# Fitting a nanobody to the strands and loops of HipA

How does a binder grip a surface made largely of small side chains? This site on the serine/threonine-protein kinase HipA from Chitinophaga mixes threonines, alanines and a valine with a few aromatic rings, spread over strands and loops. A nanobody has to cover the nonpolar patches while accommodating the polar groups between them.

The target sequence, which may be one domain of the protein, is: MYTSGNVYYNRQLAGVIAATTNGYTFTYDAAYLRHPQALPVSLTLPLTEGAYFSQQLFPFFDGLIPEGWLLDIAAKRWGLKTYDRFALLLHTCQDAIGAVSIIPHSSMS

The starting nanobody is: QVQLQESGGGLVQPGGSLRLSCAASGSITNGNVLGWYRQPPGKQREWVATIAGGDNTQYADSVKGRFAISRDNAKNTVYLQMNDLKPEDTAVYYCNAVRGAEESWGQGTQVTVSS

In silico complex, binder last:
């Protein structure tokens, strides 16, 4: 089970998305923030040095997960429940979706 | 890896106040998400409050308006100010720190609210 992953924006490491006991965190990479051309991964997640926290998966990331019959295919392929949004995110978004891709950290707990 | 140590627990009468502190062994920055949880007698651990980057705070409905989480990054400390305490607030209170994919817990401090 993945608990975190690297978030890339336009093939640059933008930050880390992680699951915690009571929700999710997203933190921009320090080097990314120093680039003068850096863009936020979403207008809902402006560039900042501080960590974001949400009890629910951030809407931007949840919106990257396939929907409808594609969701069913992806869930079956990876042996996941369709309500396990974070696991689906990390299994399904490794190839870029628009400017964003997410590469899971290898961790099984 | 951050080590956390809670303090400030004790016995207090209903309606009273108590301030919990949690000292961290390493640097605390706005890249850390800090929280308080509690485990009432015979029940599962439950979330109480969280403070994220930019001092964004969130509270469980049962404590909203009565409890306040804060932090002092210079002192590597997070606090929980508990006001208008009720018997149902009796629990072991745990401090929690998250940075990236790492999550750390303290050993807990007992709070007892007794009439």
């Amino acid at each position: 089970m993945y608990t975190s992953g690297n978030v890339y924006y336009n093939r640059q490491l933008a930050g880390v998305i992680a699951a915690t006991t009571n929700g999710y965190t997203f933190t921009y990479d320090a080097a990314y923030l120093r680039h003068p051309q850096a863009l936020p991964v979403s207008l809902t997640l402006p560039l900042t040095e501080g960590a974001y926290f949400s009890q629910q998966l951030f809407p931007f990331f949840d919106g990257l997960i396939p929907e409808g019959w594609l969701l069913d295919i992806a869930a079956k392929r990876w042996g996941l429940k369709t309500y396990d949004r974070f696991a689906l995110l990390l299994h399904t978004c490794q190839d870029a979706i628009g400017a964003v891709s997410i590469i899971p950290h290898s961790s099984m707990s | 890896q951050v080590q956390l140590q809670e303090s400030g627990g004790g016995l207090v009468q209903p309606g009273g106040s108590l301030r919990l502190s949690c000292a961290a062994s390493g640097s605390i920055t706005n890249g850390n998400v800090l929280g308080w949880y509690r485990q009432p007698p015979g029940k599962q651990r439950e979330w109480v409050a969280t403070i994220a980057g930019g001092d964004n705070t969130q509270y469980a409905d049962s404590v909203k308006g009565r409890f306040a989480i804060s932090r002092d990054n210079a002192k590597n400390t997070v606090y929980l100010q508990m006001n208008d305490l009720k018997p149902e607030d009796t629990a072991v209170y745990y401090c929690n720190a998250v940075r990236g994919a790492e999550e750390s817990w303290g050993q807990g401090t007992q709070v007892t609210v007794s009439s």

All structures and binding outcomes here are computational predictions, not experimental measurements. Residues are numbered sequentially along each chain, without antibody numbering. Each round makes one or two swaps in the parent, the best design so far, and is judged against it.

## CDR3 and CDR1 at the strands and nearby loop

What does G100L do in the binder's CDR3, where glycine only grazes the target's A18 and T25? The design is more likely to bind, by the model, and becomes the parent. Leucine rests against target V16 and T27, and the binder's E103 adds packing on target T21. The gain probably comes from covering strand surface that glycine cannot reach.

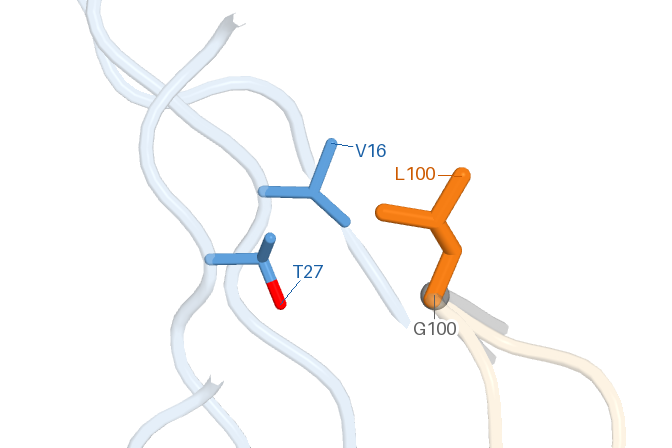
G100L beside target V16 and T27, with the old side chain gray, the new one orange and target residues blue. Only one of the repeated predictions is pictured each time, with dashes for its possible hydrogen bonds; a bond that most other predictions lack is treated as absent in the text.

What about N30D in CDR1, where asparagine's backbone hydrogen-bonds to that of target A51? The predicted effect is positive, and the swap is kept. Aspartate preserves the bond and adds packing against target G50. The two side chains are nearly the same size, so the contacts alone leave the role of the new charge unclear.

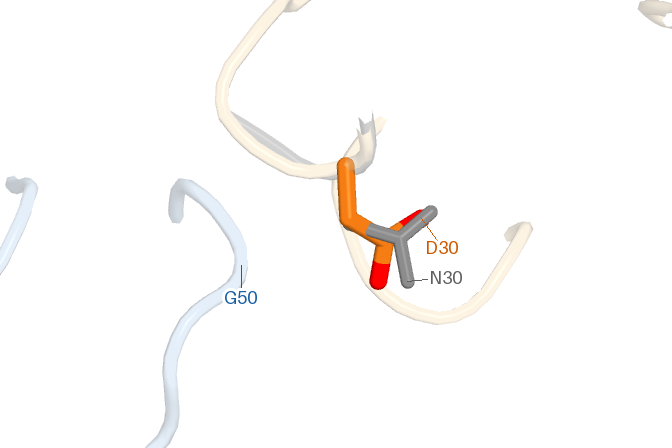
N30D beside target G50.

How does the design fare with L100G, which removes the leucine lying on target V16 and T27? It is a poorer predicted binder. Glycine merely brushes target V16, A18 and T25, supporting the idea that this position needs a side chain to cover the strands.

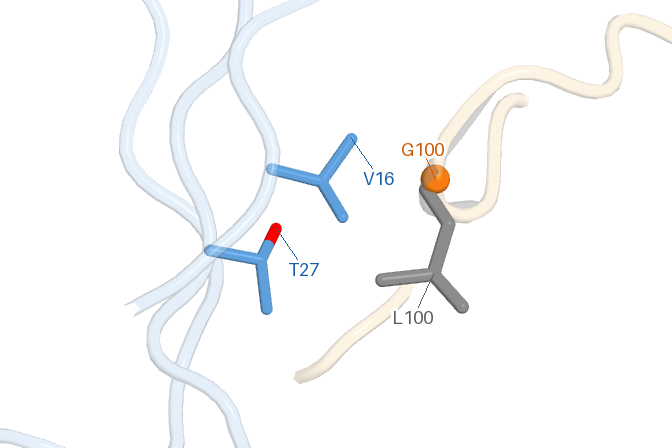
L100G with target V16 and T27.

In CDR1, the binder's V33 sits against target T25 and F53, so what follows from V33A? Binding becomes less likely, by the model. Alanine hardly reaches target T25, A51 and F53. The binder's Q58 gains a hydrogen bond to the target's F53 backbone, but that apparently cannot make up for the lost packing.

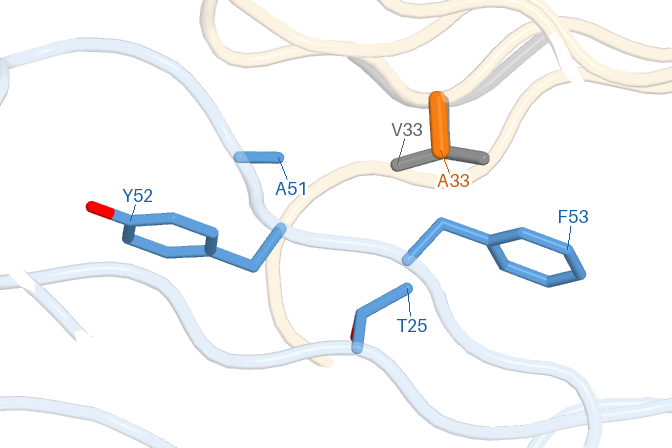
V33A amid target T25, A51, Y52 and F53.

What happens with D30E and L100F together, replacing the aspartate at target G50 and A51 and the leucine on target V16 and T27? Predicted binding is about the same, and the parent stays. Glutamate keeps the backbone bond but loses the G50 contact, while phenylalanine covers the same residues as leucine. Both swaps could be neutral, or they could offset each other.

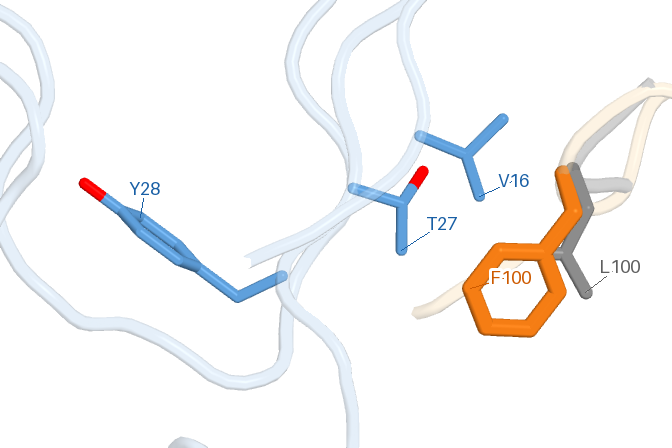
L100F with target V16, T27 and Y28.

And V98I with L100I, where the CDR3 valine touches target T20 and the leucine touches target V16 and T27? This is a better predicted binder, and both swaps carry forward. The binder's I98 spans target T20 and T25. Its I100 keeps V16, gives up T27 and makes a backbone hydrogen bond to T25. Closer engagement of T25 may explain the gain, though neither swap can be credited alone.

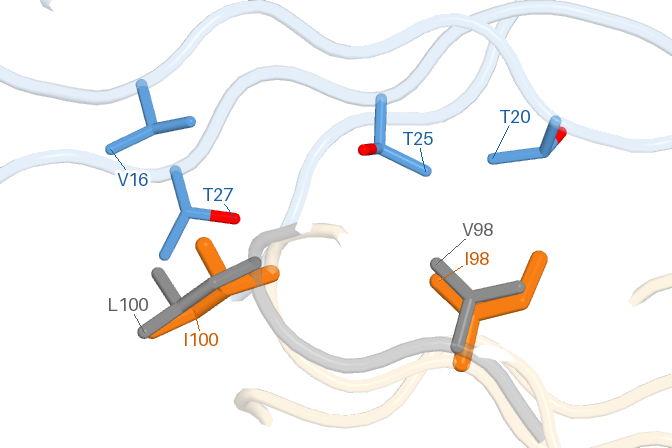
L100I and V98I with target V16, T20, T25 and T27.

## CDR2 and its neighbors across the interface

What comes of pairing G53L with E103I? The binder's G53, in CDR2, shares a backbone hydrogen bond with target A51, while its E103 packs against target T20 and T21 and hydrogen-bonds twice to T21. The predicted effect is strongly negative, and no reliable binding arrangement emerges. Isoleucine cannot make glutamate's side-chain hydrogen bonds, which is a plausible cause, but the leucine may also contribute.

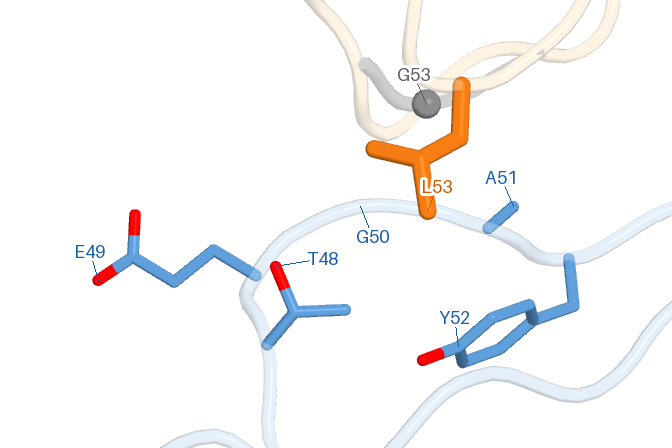
G53L beside target T48, E49, G50, A51 and Y52.

Does T50N matter, given that this CDR2 threonine lies against the target's F53 ring? The prediction is essentially unchanged, so threonine stays. Asparagine touches the same ring. The binder's I100 gains packing on target T27, while its V33 loses packing on target T25 and its Q58 on target F53. Either small polar side chain seems acceptable.

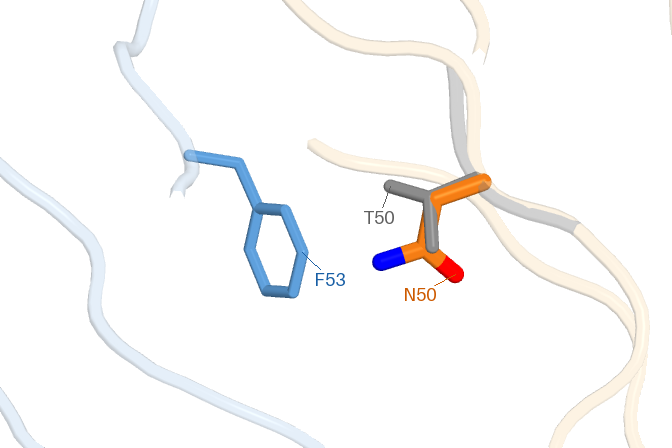
T50N against target F53.

Where do A52G and I100L lead? The binder's A52 only skims target A51 and F53, and its I100 contacts target V16 and bonds to T25. The design is much less likely to bind, by the model. Leucine regains T27 but loses the T25 bond, and glycine just grazes A51. Packing of binder D30 on target G50 and binder E103 on target T21 also disappears. Since leucine served in earlier parents, a loosened CDR2 is a reasonable suspect, though the pair leaves that unproven.

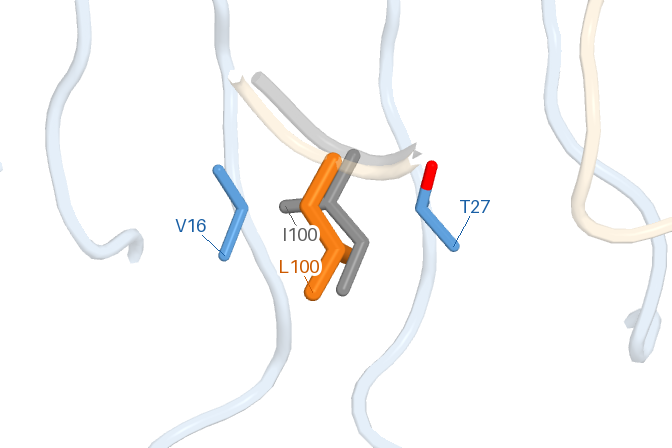
I100L with target V16 and T27.

What if A52M and G53F replace the lightly touching alanine and the glycine bonded to target A51? The predicted effect is roughly neutral, and neither is kept. Methionine meets target Y52 and F53, while the binder's new phenylalanine lies along target T48, G50, A51 and Y52 without the backbone bond. Binder V33 trades target T25 for A51, and binder D30 loses target G50. There is room for bulk here, but the added packing seems only to balance the losses.

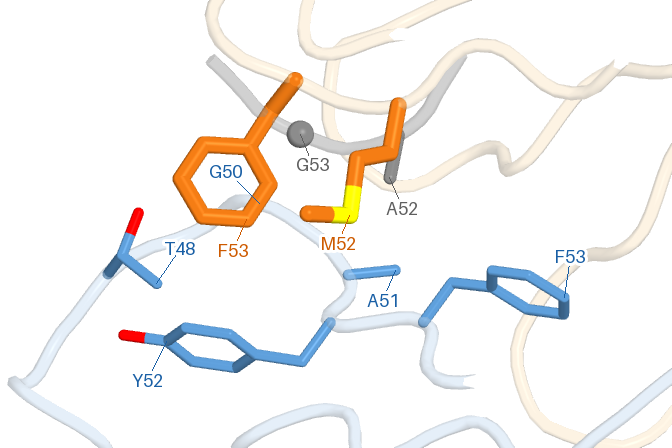
G53F and A52M with target T48, G50, A51, Y52 and F53.

## Around the target's E49–A51 loop

How do D30Y and G31S affect CDR1, where aspartate contacts target G50 and A51 and glycine lightly touches target E49 through A51? The result is a poorer predicted binder. Tyrosine holds the backbone bond but loses G50, serine adds no real contact, and binder I98 slips off target T25. Either swap might disturb how the loop sits.

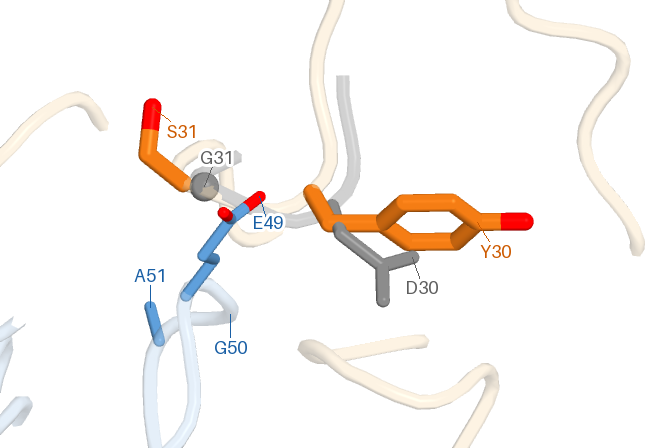
D30Y and G31S beside target E49, G50 and A51.

What does one more carbon do in V33I, at the valine against target T25 and F53? The predicted effect is negative. Isoleucine retains both contacts and adds target A51, so lost contacts cannot explain the result. With alanine also disfavored, the space may be sized for valine.

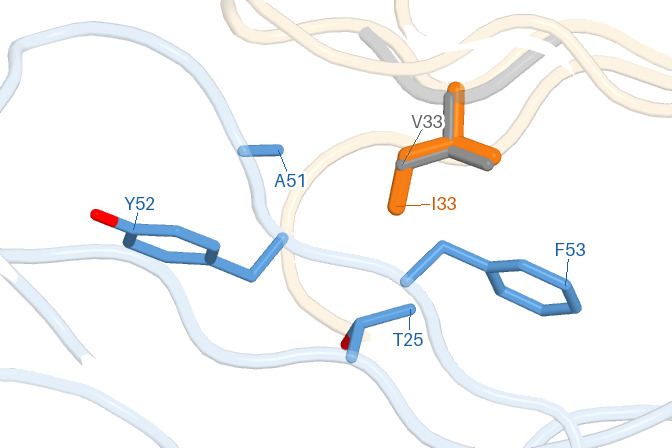
V33I amid target T25, A51, Y52 and F53.

How does G31P play out at the glycine skirting target E49 through A51? By the model, this design is less likely to bind. Proline makes only faint contacts, and the backbone bond from binder D30 to target A51 disappears. Binder V33 also loses packing on target T25, and binder Q58 on target F53. Proline's constrained backbone probably reshapes CDR1.

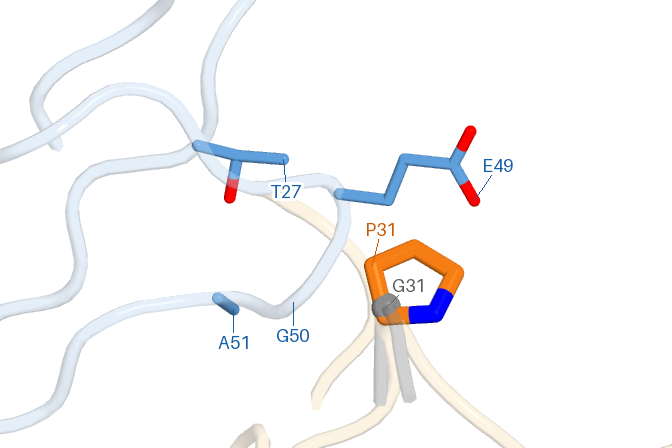
G31P near target T27, E49, G50 and A51.

What about G53R with I98E, replacing the glycine bonded to target A51 and the isoleucine across target T20 and T25? This is a far poorer predicted binder, and the model cannot place it with confidence. Burying glutamate's charge where isoleucine packed could be costly, although arginine's share is unknown.

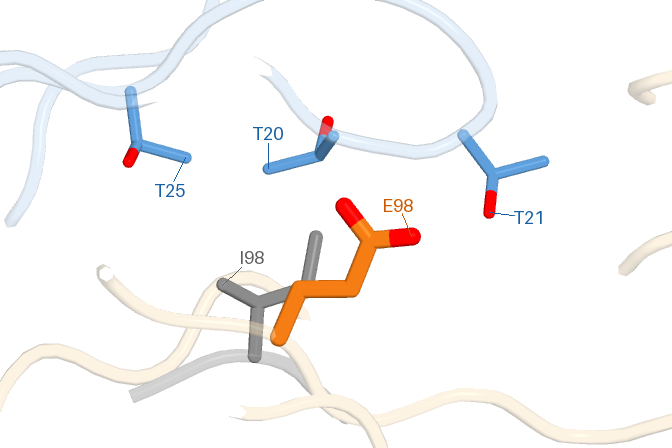
I98E with target T20, T21 and T25, the variant overlaid on the earlier design's pose.

In this parent, what does D30N do to the aspartate at target G50 and A51? Its predicted effect is negative. The backbone bond survives but the G50 packing goes, mirroring the second round and suggesting that aspartate seats better against this loop.

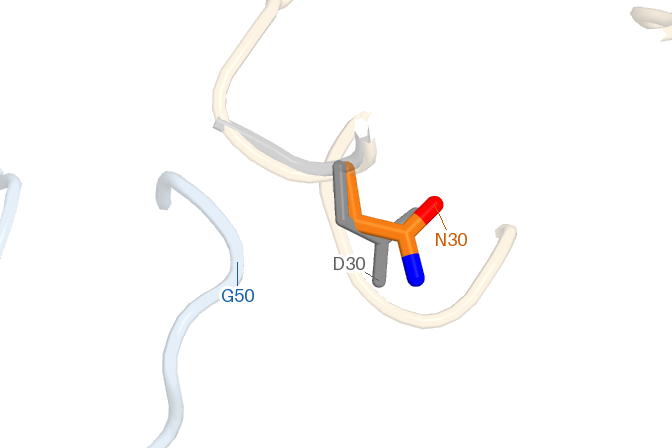
D30N beside target G50.

How does G53S fare alongside I98E, again changing the binder residues at target A51 and at target T20 and T25? Binding is far less likely, by the model, with no dependable pose. Very different residues at binder position 53 give the same outcome, which points toward the shared glutamate, although it is never tried alone.

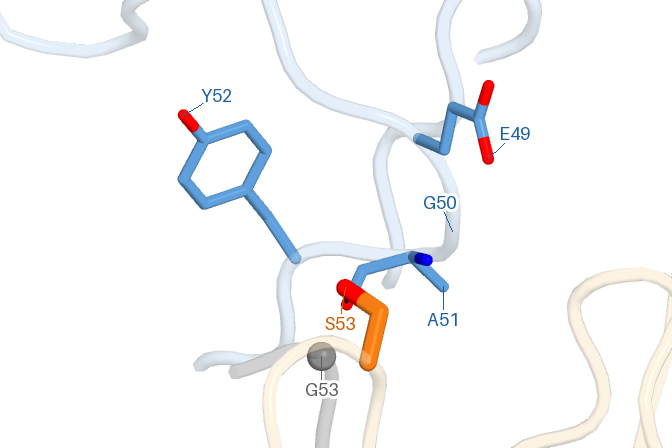
G53S beside target E49, G50, A51 and Y52.

What does G31Y do where glycine just brushes target E49 through A51? The predicted effect is sharply negative, and the model finds no convincing complex. The ring may not fit, or the loop may need a backbone shape that favors glycine. Even a residue with little contact can matter.

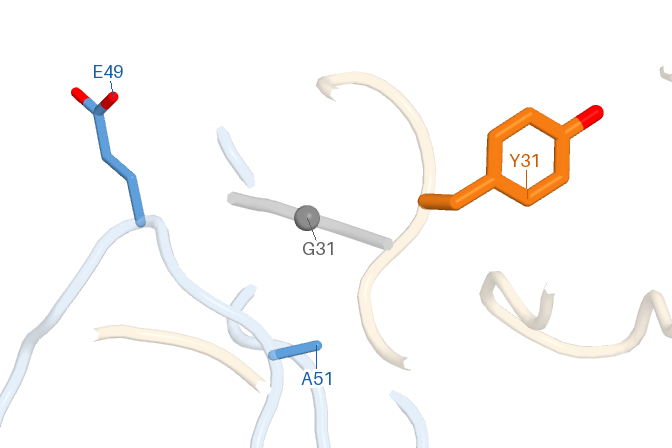
G31Y near target E49 and A51, the variant overlaid on the earlier design's pose.

## What this surface asks of a binder

The best design comes from the sixth round and carries N30D, V98I and G100I relative to the start. It is a far better predicted binder than the starting nanobody, with a confidently modeled interface.

Its sequence is: QVQLQESGGGLVQPGGSLRLSCAASGSITDGNVLGWYRQPPGKQREWVATIAGGDNTQYADSVKGRFAISRDNAKNTVYLQMNDLKPEDTAVYYCNAIRIAEESWGQGTQVTVSS

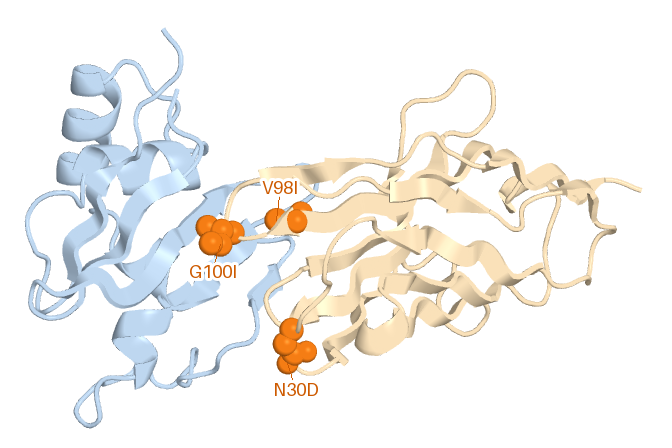
The final complex, with the target pale blue, the binder pale orange and side chains that differ from the start as orange spheres.

The predictions favor hydrophobic side chains in CDR3, with binder I98 across target T20 and T25 and binder I100 on target V16. In CDR1 they favor aspartate at 30, glycine at 31 and valine at 33, the last fitted against target T25 and F53.

The best model also keeps backbone bonds from binder D30 and G53 to target A51, and hydrogen bonds from binder E103 to target T21. The framework's Y37, W47 and W105 together cover target T21, N22 and Q55. Binder T50 and Q58 meet target F53, with asparagine tolerated at 50.

The predictions argue against glycine at binder position 100, shrinking or enlarging V33, and proline or tyrosine at 31. Paired swaps also suggest avoiding glutamate at 98, glycine at 52 and the loss of E103. Extra bulk in CDR2 brings more contact without any predicted gain.